# An antibody Fv against a bacterial VOC domain-containing protein

Let's begin with one aspartate. It sits in a loop of our target, a bacterial VOC domain-containing protein, and all three heavy-chain CDR loops of our starting antibody Fv converge on it.

The target: MRMKLRNVLIVVKDIEKSKQFYHDLFGLDMVLDNDGNMILTEGLVLQEEKIWREFLQKEIIPENHSCELYFEERDIEAFVQKLERLYPSVKYVNRLMTHSWGQKVIRFYDLDGNLIEVGTPM

The starting Fv: VH: QITLKESGPTLVKPTQTLTLTCTFSGFSLNDFGIRVSWIRQPPGKALEWLASINFKDKEYNNPSLKSRLTVTKDTSKNQVVLTMTNMDPVDTATYYCAREDRGFVTPFLTDIWGQGTLVTVSS VL: DIQMTQSPSSLSTSVGDRVTITCRASQDIDGNLAWYQQKPGKAPKLLIYAADTLQSGVASRFSGSGSGTDFTFTISSLQPEDVATYFCQQYSHSHHTFGQGTKLEIK

Co-folded model of the target and the binder:
Amino acid sequence: MRMKLRNVLIVVKDIEKSKQFYHDLFGLDMVLDNDGNMILTEGLVLQEEKIWREFLQKEIIPENHSCELYFEERDIEAFVQKLERLYPSVKYVNRLMTHSWGQKVIRFYDLDGNLIEVGTPM
Amino acid sequence: QITLKESGPTLVKPTQTLTLTCTFSGFSLNDFGIRVSWIRQPPGKALEWLASINFKDKEYNNPSLKSRLTVTKDTSKNQVVLTMTNMDPVDTATYYCAREDRGFVTPFLTDIWGQGTLVTVSS
Amino acid sequence: DIQMTQSPSSLSTSVGDRVTITCRASQDIDGNLAWYQQKPGKAPKLLIYAADTLQSGVASRFSGSGSGTDFTFTISSLQPEDVATYFCQQYSHSHHTFGQGTKLEIK
Repeated sequence: MRMKLRNVLIVVKDIEKSKQFYHDLFGLDMVLDNDGNMILTEGLVLQEEKIWREFLQKEIIPENHSCELYFEERDIEAFVQKLERLYPSVKYVNRLMTHSWGQKVIRFYDLDGNLIEVGTPM
Repeated sequence: QITLKESGPTLVKPTQTLTLTCTFSGFSLNDFGIRVSWIRQPPGKALEWLASINFKDKEYNNPSLKSRLTVTKDTSKNQVVLTMTNMDPVDTATYYCAREDRGFVTPFLTDIWGQGTLVTVSS
Repeated sequence: DIQMTQSPSSLSTSVGDRVTITCRASQDIDGNLAWYQQKPGKAPKLLIYAADTLQSGVASRFSGSGSGTDFTFTISSLQPEDVATYFCQQYSHSHHTFGQGTKLEIK
């Protein structure tokens, strides 16, 4: 039996700001407003932190590095210029670098400390 | 046991305002994963979603009817109220209230319906 | 708006027969499709959600399948109490929309 990975849920403090962030950088759009929960295109779900904390009864730990979202971008230099122009306060894990096999990657956090990697196609 | 029941007038004249009350039991509208919705069915026609209201009083309205609809709630009485202005004979339908429920990665699904109330609009 | 096209509009068949109803969405709705049964003078009753998941308390002769745009509802062996109108409904990308219904009758 083959399972599908349908959704990835990330926790955010301000859904509207995060919606704009993912739209501006990755072209994701709102599919549904789910009341303190928002489903975006590509299966990404934004979950309001207050609701999530109350539901799980657990603290939310930003910059915990337990997972990352990976996005593919062919023109990564243009992407970095856009990132720095629109979100100049973004916090990097590594700036744009080139692996020995030729792939270029950059790692940074979203507005809430969720880890993002952007890389060129392999 | 989850129930919802619609109440209000069964006959309304053109141009009048319709007010319907949904009284429910067995769940709370203080739950972030719950909405109450209004849906209507004209005789012999498809069901049409009208509006929903959530735990924070936010309304979600069918765009074609938005200017005519208001939904409010009284959580202490377990009631949701639909107000629809400027009624017309084409608005003759059975009006249902219903519960919507969701998970954290799934959309709202209508799972429990009231009996419905027929509202006739005629002079 | 996502249009839901349901077929056939009516169906007359015998007790014990297999019944198949189809529903097509004008856009990809993934698996966010529900099937309702509505008997005359009564409210719709949820039978199937997520295209293929049986609602609690619903008889196992009812089933659903499909994803994307094409969906199928099946009654494996028609019973007299299954006479009703059946509706599909999408609950995915936009406000909820319903199929026009399939009136099911016994010969």

Every structure and every effect on binding here comes from computational prediction, not measurement. Numbering is sequential along each chain.

That aspartate is target Asp35, in a loop with Asp33 and Asn34. Target strands add Asn7, Leu9 and Leu32, and a helix supplies Ile51, Trp52 and Phe55. Each mutant is built on and compared with the best design so far, the template, which changes only when a mutant beats it.

## Heavy-chain lysine 56 to arginine

This CDR-H2 lysine has no lasting contact with the target. Arginine is expected to enhance affinity, and it enters the template. It forms a salt bridge with target Glu48, plausibly because its broad guanidinium group reaches the carboxylate more easily.

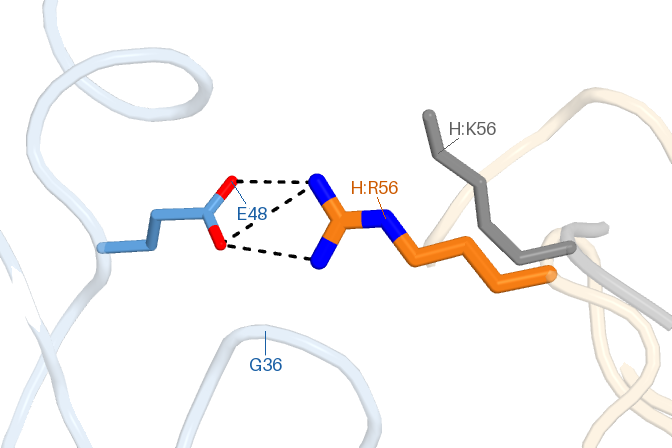
Heavy-chain lysine 56 (gray) to arginine (orange), with target Gly36 and Glu48 in blue. Dashes in these pictures mark polar contacts in a single prediction; the text goes by what most predictions agree on, which may be fewer bonds.

## Heavy-chain phenylalanine 104 to asparagine and phenylalanine 108 to threonine

In CDR-H3, Phe104 rests against target Gln47, Trp52 and Phe55, its backbone hydrogen-bonded to Asn37, while Phe108 covers target Asn34 and Asp35. Predicted affinity decreases sharply. No reliable bound arrangement emerges; losing two aromatic surfaces is a likely cause.

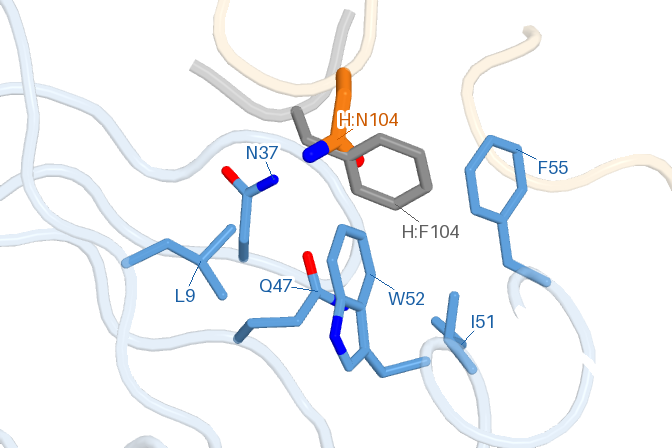
Heavy-chain phenylalanine 104 to asparagine, with target Gln47, Trp52 and Phe55.

## Heavy-chain valine 105 to histidine

In the template, this CDR-H3 valine leans on target Asn7. The predicted effect is strongly positive, so we keep histidine. It packs against target Asn7 and Leu9 and hydrogen-bonds to Asn7. A compact polar ring seems to suit this partly polar, partly greasy patch.

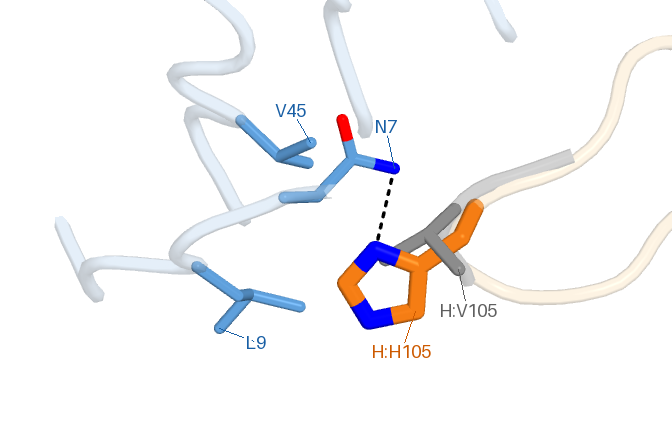
Heavy-chain valine 105 to histidine, with target Asn7, Leu9 and Val45.

## Light-chain aspartate 30 to glutamate

Over in CDR-L1, Asp30 makes a salt bridge with target Arg6. Predicted affinity holds about level, and aspartate stays. Glutamate makes the same bridge, so its extra length apparently adds nothing.

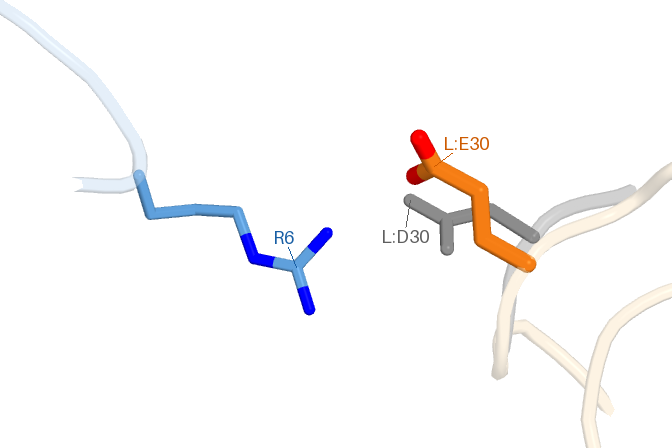
Light-chain aspartate 30 to glutamate, with target Arg6.

## Heavy-chain phenylalanine 32 to proline and light-chain histidine 93 to threonine

Phe32, in CDR-H1, lies against target Ile51 and Phe55; His93, in CDR-L3, has no regular partner. Predicted affinity increases, and both substitutions join the template.

Pro32 still meets target Ile51, and Thr93 grazes target Leu32. Heavy-chain Phe55 now reaches Ile51 too, while heavy-chain Arg102 leaves target Asn37. Perhaps the loops settle better against the helix, but we cannot credit either substitution alone.

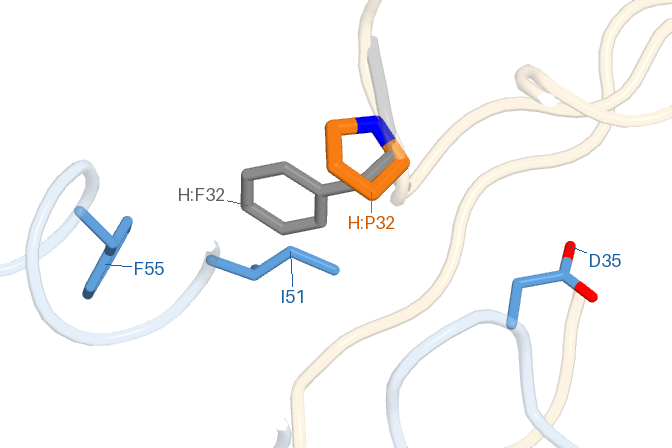
Heavy-chain phenylalanine 32 to proline, with target Asp35, Ile51 and Phe55.

## Heavy-chain phenylalanine 108 to leucine

Recall that this ring covers target Asn34 and Asp35. Leucine is expected to reduce affinity greatly. It only brushes Asn34, and neighboring contacts shift: the salt bridge to target Asp35 passes from heavy-chain Arg35 to Arg56. The flat ring may support this polar network in a way a branched side chain cannot.

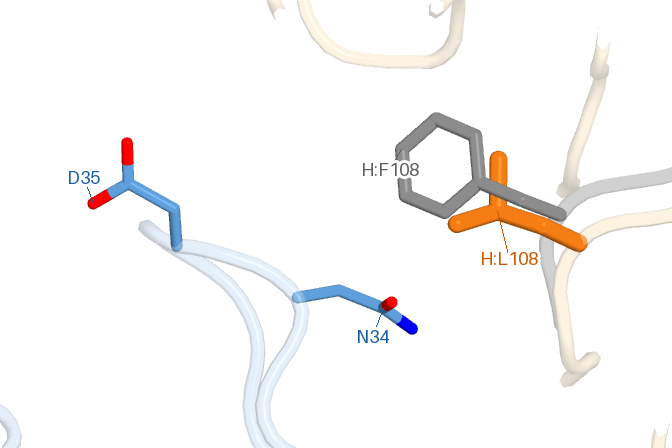
Heavy-chain phenylalanine 108 to leucine, with target Asn34 and Asp35.

## Light-chain aspartate 30 to tyrosine

What happens when the partner of target Arg6 loses its charge? The predicted effect is roughly neutral, and the template stands. Tyrosine hardly reaches Arg6, suggesting that the salt bridge contributes little.

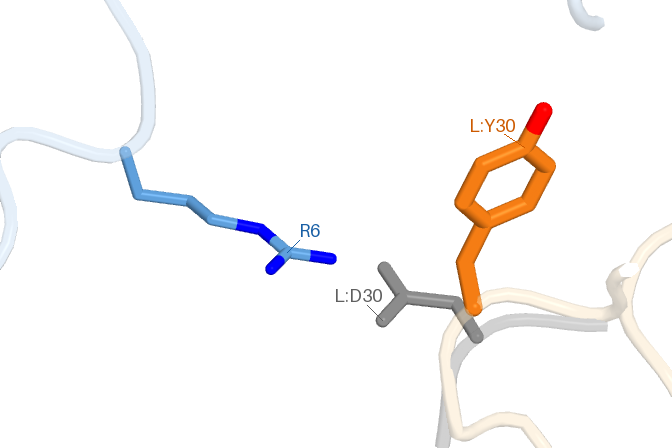
Light-chain aspartate 30 to tyrosine, with target Arg6.

## Heavy-chain asparagine 54 to valine and proline 107 to tyrosine

Asn54, in CDR-H2, touches and hydrogen-bonds to target Asp35; Pro107, in CDR-H3, sits on target Leu32. We see a large decrease in predicted affinity.

Valine keeps the contact without the bond, and tyrosine spreads across target Val31, Leu32 and Ile39. Heavy-chain Arg35 and Tyr60 lose their bonds to Asp35, though Arg56 gains some. Either substitution could be unsettling that network.

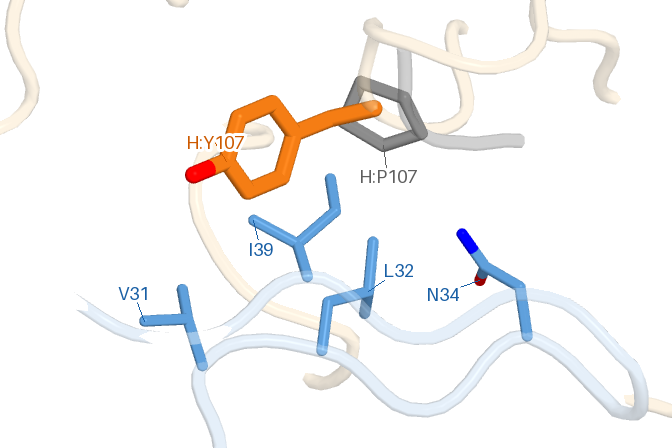
Heavy-chain proline 107 to tyrosine, with target Val31, Leu32, Asn34 and Ile39.

## Light-chain serine 94 to aspartate

This CDR-L3 serine lightly touches target Leu32 and Asp33. Here the predicted effect is negative. The new carboxylate skims Asp33, and heavy-chain Arg56 again replaces Arg35 in bridging to target Asp35. Repulsion from the acidic loop is a reasonable explanation.

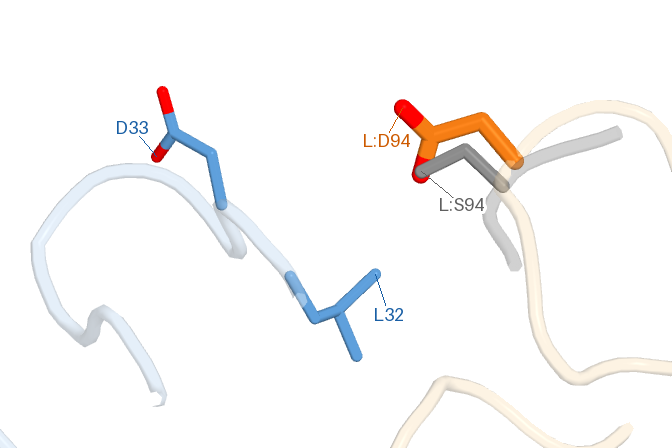
Light-chain serine 94 to aspartate, with target Leu32 and Asp33.

## Heavy-chain tyrosine 60 to valine

From CDR-H2, Tyr60 hydrogen-bonds to target Asp35. Predicted affinity is essentially unchanged, so tyrosine remains. Valine makes no persistent contact, and heavy-chain Phe55 slips off target Ile51. Apparently not every bond to Asp35 is needed.

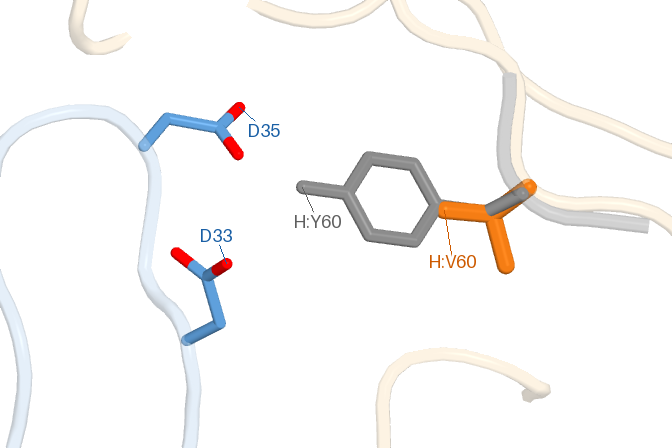
Heavy-chain tyrosine 60 to valine, with target Asp33 and Asp35.

## Heavy-chain histidine 105 to threonine and light-chain threonine 93 to serine

His105 lies on target Asn7 and Leu9, bonding to Asn7, while Thr93 just grazes target Leu32. This mutant is expected to reduce affinity substantially. Ser93 keeps that faint touch; Thr105 contacts target Asn7, Leu9 and Val45 without the hydrogen bond. That makes position 105 the likelier cause, though it isn't isolated.

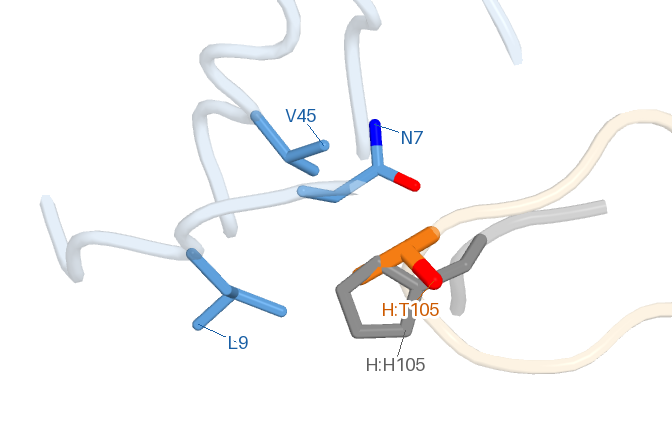
Heavy-chain histidine 105 to threonine, with target Asn7, Leu9 and Val45.

## Heavy-chain arginine 35 to leucine and arginine 56 to serine

Arg35, in CDR-H1, bridges to target Asp35 and bonds to the Asp33 backbone; Arg56 pairs with target Glu48. Together, their replacement has a strongly negative predicted effect. Leucine scarcely touches target Asn34, and although serine hydrogen-bonds to Asp35, both salt bridges are gone. Removing two positive charges probably matches this acidic surface poorly.

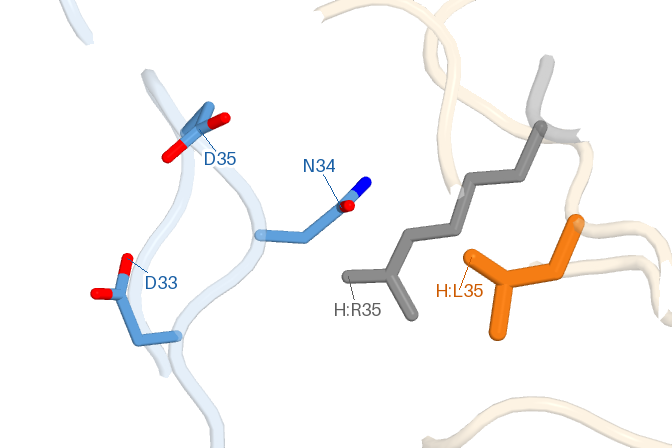
Heavy-chain arginine 35 to leucine, with target Asp33, Asn34 and Asp35.

## Heavy-chain tyrosine 60 to arginine and histidine 105 to threonine

These residues hydrogen-bond to target Asp35 and Asn7, respectively. Predicted affinity decreases steeply. Arg60 bonds to the backbone of target Asp33, which loses its salt bridge with heavy-chain Lys58. Thr105 touches target Asn7 and Val45, again without a hydrogen bond. Suspicion of threonine grows, but arginine may contribute.

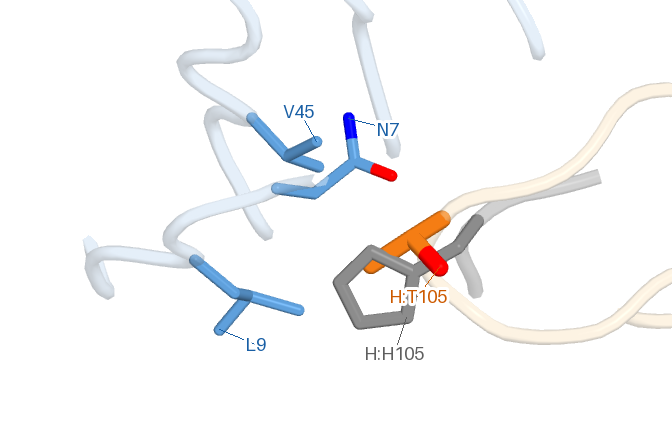
Heavy-chain histidine 105 to threonine, beside target Asn7, Leu9 and Val45.

## Heavy-chain histidine 105 to tryptophan

Now only the histidine on target Asn7 and Leu9 changes. The predicted effect is large and negative. Tryptophan contacts both residues but lacks the bond to Asn7, as valine and threonine do. That bond, perhaps together with histidine's size, seems to be what counts.

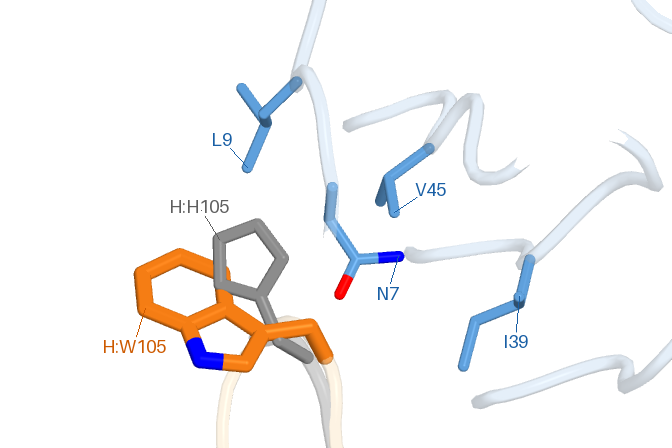
Heavy-chain histidine 105 to tryptophan, with target Asn7, Leu9, Ile39 and Val45.

## Heavy-chain phenylalanine 104 to asparagine

Here the ring against target Gln47, Trp52 and Phe55 is replaced on its own. The substitution is expected to reduce affinity. Asparagine retains the Trp52 contact and the backbone bond to target Asn37, but loses Gln47 and Phe55. The cost probably reflects lost aromatic packing.

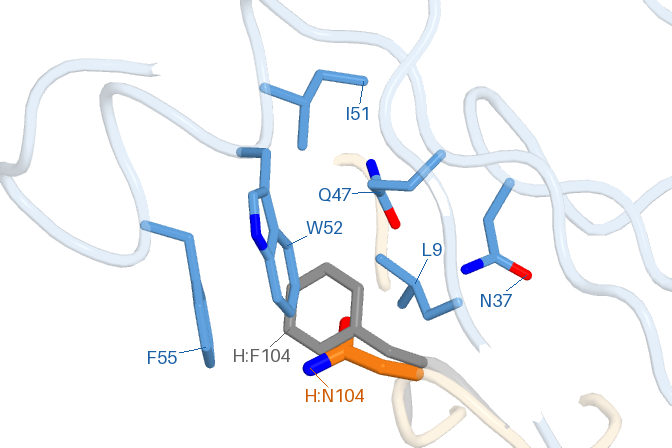
Heavy-chain phenylalanine 104 to asparagine, with target Asn37, Gln47, Trp52 and Phe55.

## Heavy-chain arginine 102 to isoleucine and light-chain aspartate 30 to tyrosine

Arg102, in CDR-H3, lies along target Asn34 and bonds to the backbone of Asn34 and Asp35; Asp30 pairs with target Arg6. Predicted affinity decreases by a wide margin.

Isoleucine keeps only the packing, and tyrosine meets target Val31. Heavy-chain Lys58 and Thr106 also lose their bonds to the target loop. Since the tyrosine alone is about neutral, losing arginine is the probable cause.

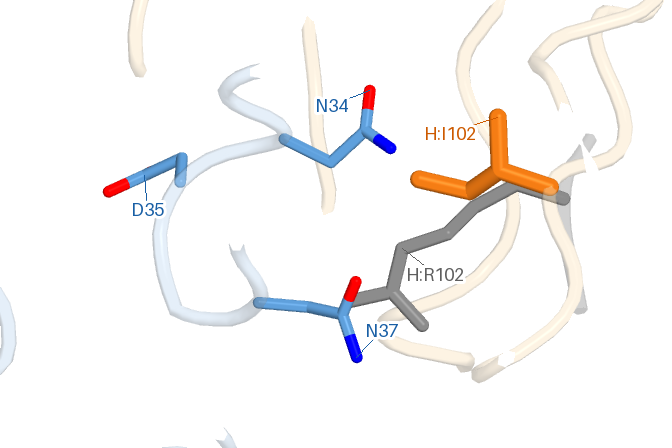
Heavy-chain arginine 102 to isoleucine, with target Asn34, Asp35 and Asn37.

## The overall best design

Our final template: VH: QITLKESGPTLVKPTQTLTLTCTFSGFSLNDPGIRVSWIRQPPGKALEWLASINFRDKEYNNPSLKSRLTVTKDTSKNQVVLTMTNMDPVDTATYYCAREDRGFHTPFLTDIWGQGTLVTVSS VL: DIQMTQSPSSLSTSVGDRVTITCRASQDIDGNLAWYQQKPGKAPKLLIYAADTLQSGVASRFSGSGSGTDFTFTISSLQPEDVATYFCQQYSTSHHTFGQGTKLEIK

It carries heavy-chain Pro32, Arg56 and His105 with light-chain Thr93. Its predicted affinity is far above that of the start, and its interface is modelled with confidence.

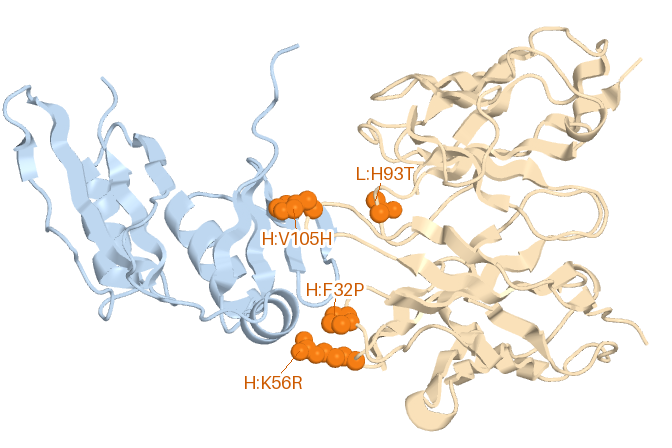
The final complex, with the target pale blue, the Fv pale orange and side chains that differ from the start as orange spheres.

## What this target wants

The predictions favor an interface carried by the heavy chain. Against the target's acidic loop, they favor positive charge and hydrogen-bond donors, probably heavy-chain Arg35, Asn54 and Arg102, although each is changed only in a pair. They also prefer heavy-chain Phe108 covering that loop, Arg56 reaching target Glu48, Phe104 against the helix, and His105 bonding to target Asn7.

Light-chain position 30 looks tolerant, and heavy-chain position 60 accepts valine. What the predictions discourage is adding negative charge beside target Asp33, stripping donors from around Asp35, trading either CDR-H3 phenylalanine for a smaller side chain, or giving up the hydrogen bond to target Asn7 for packing alone.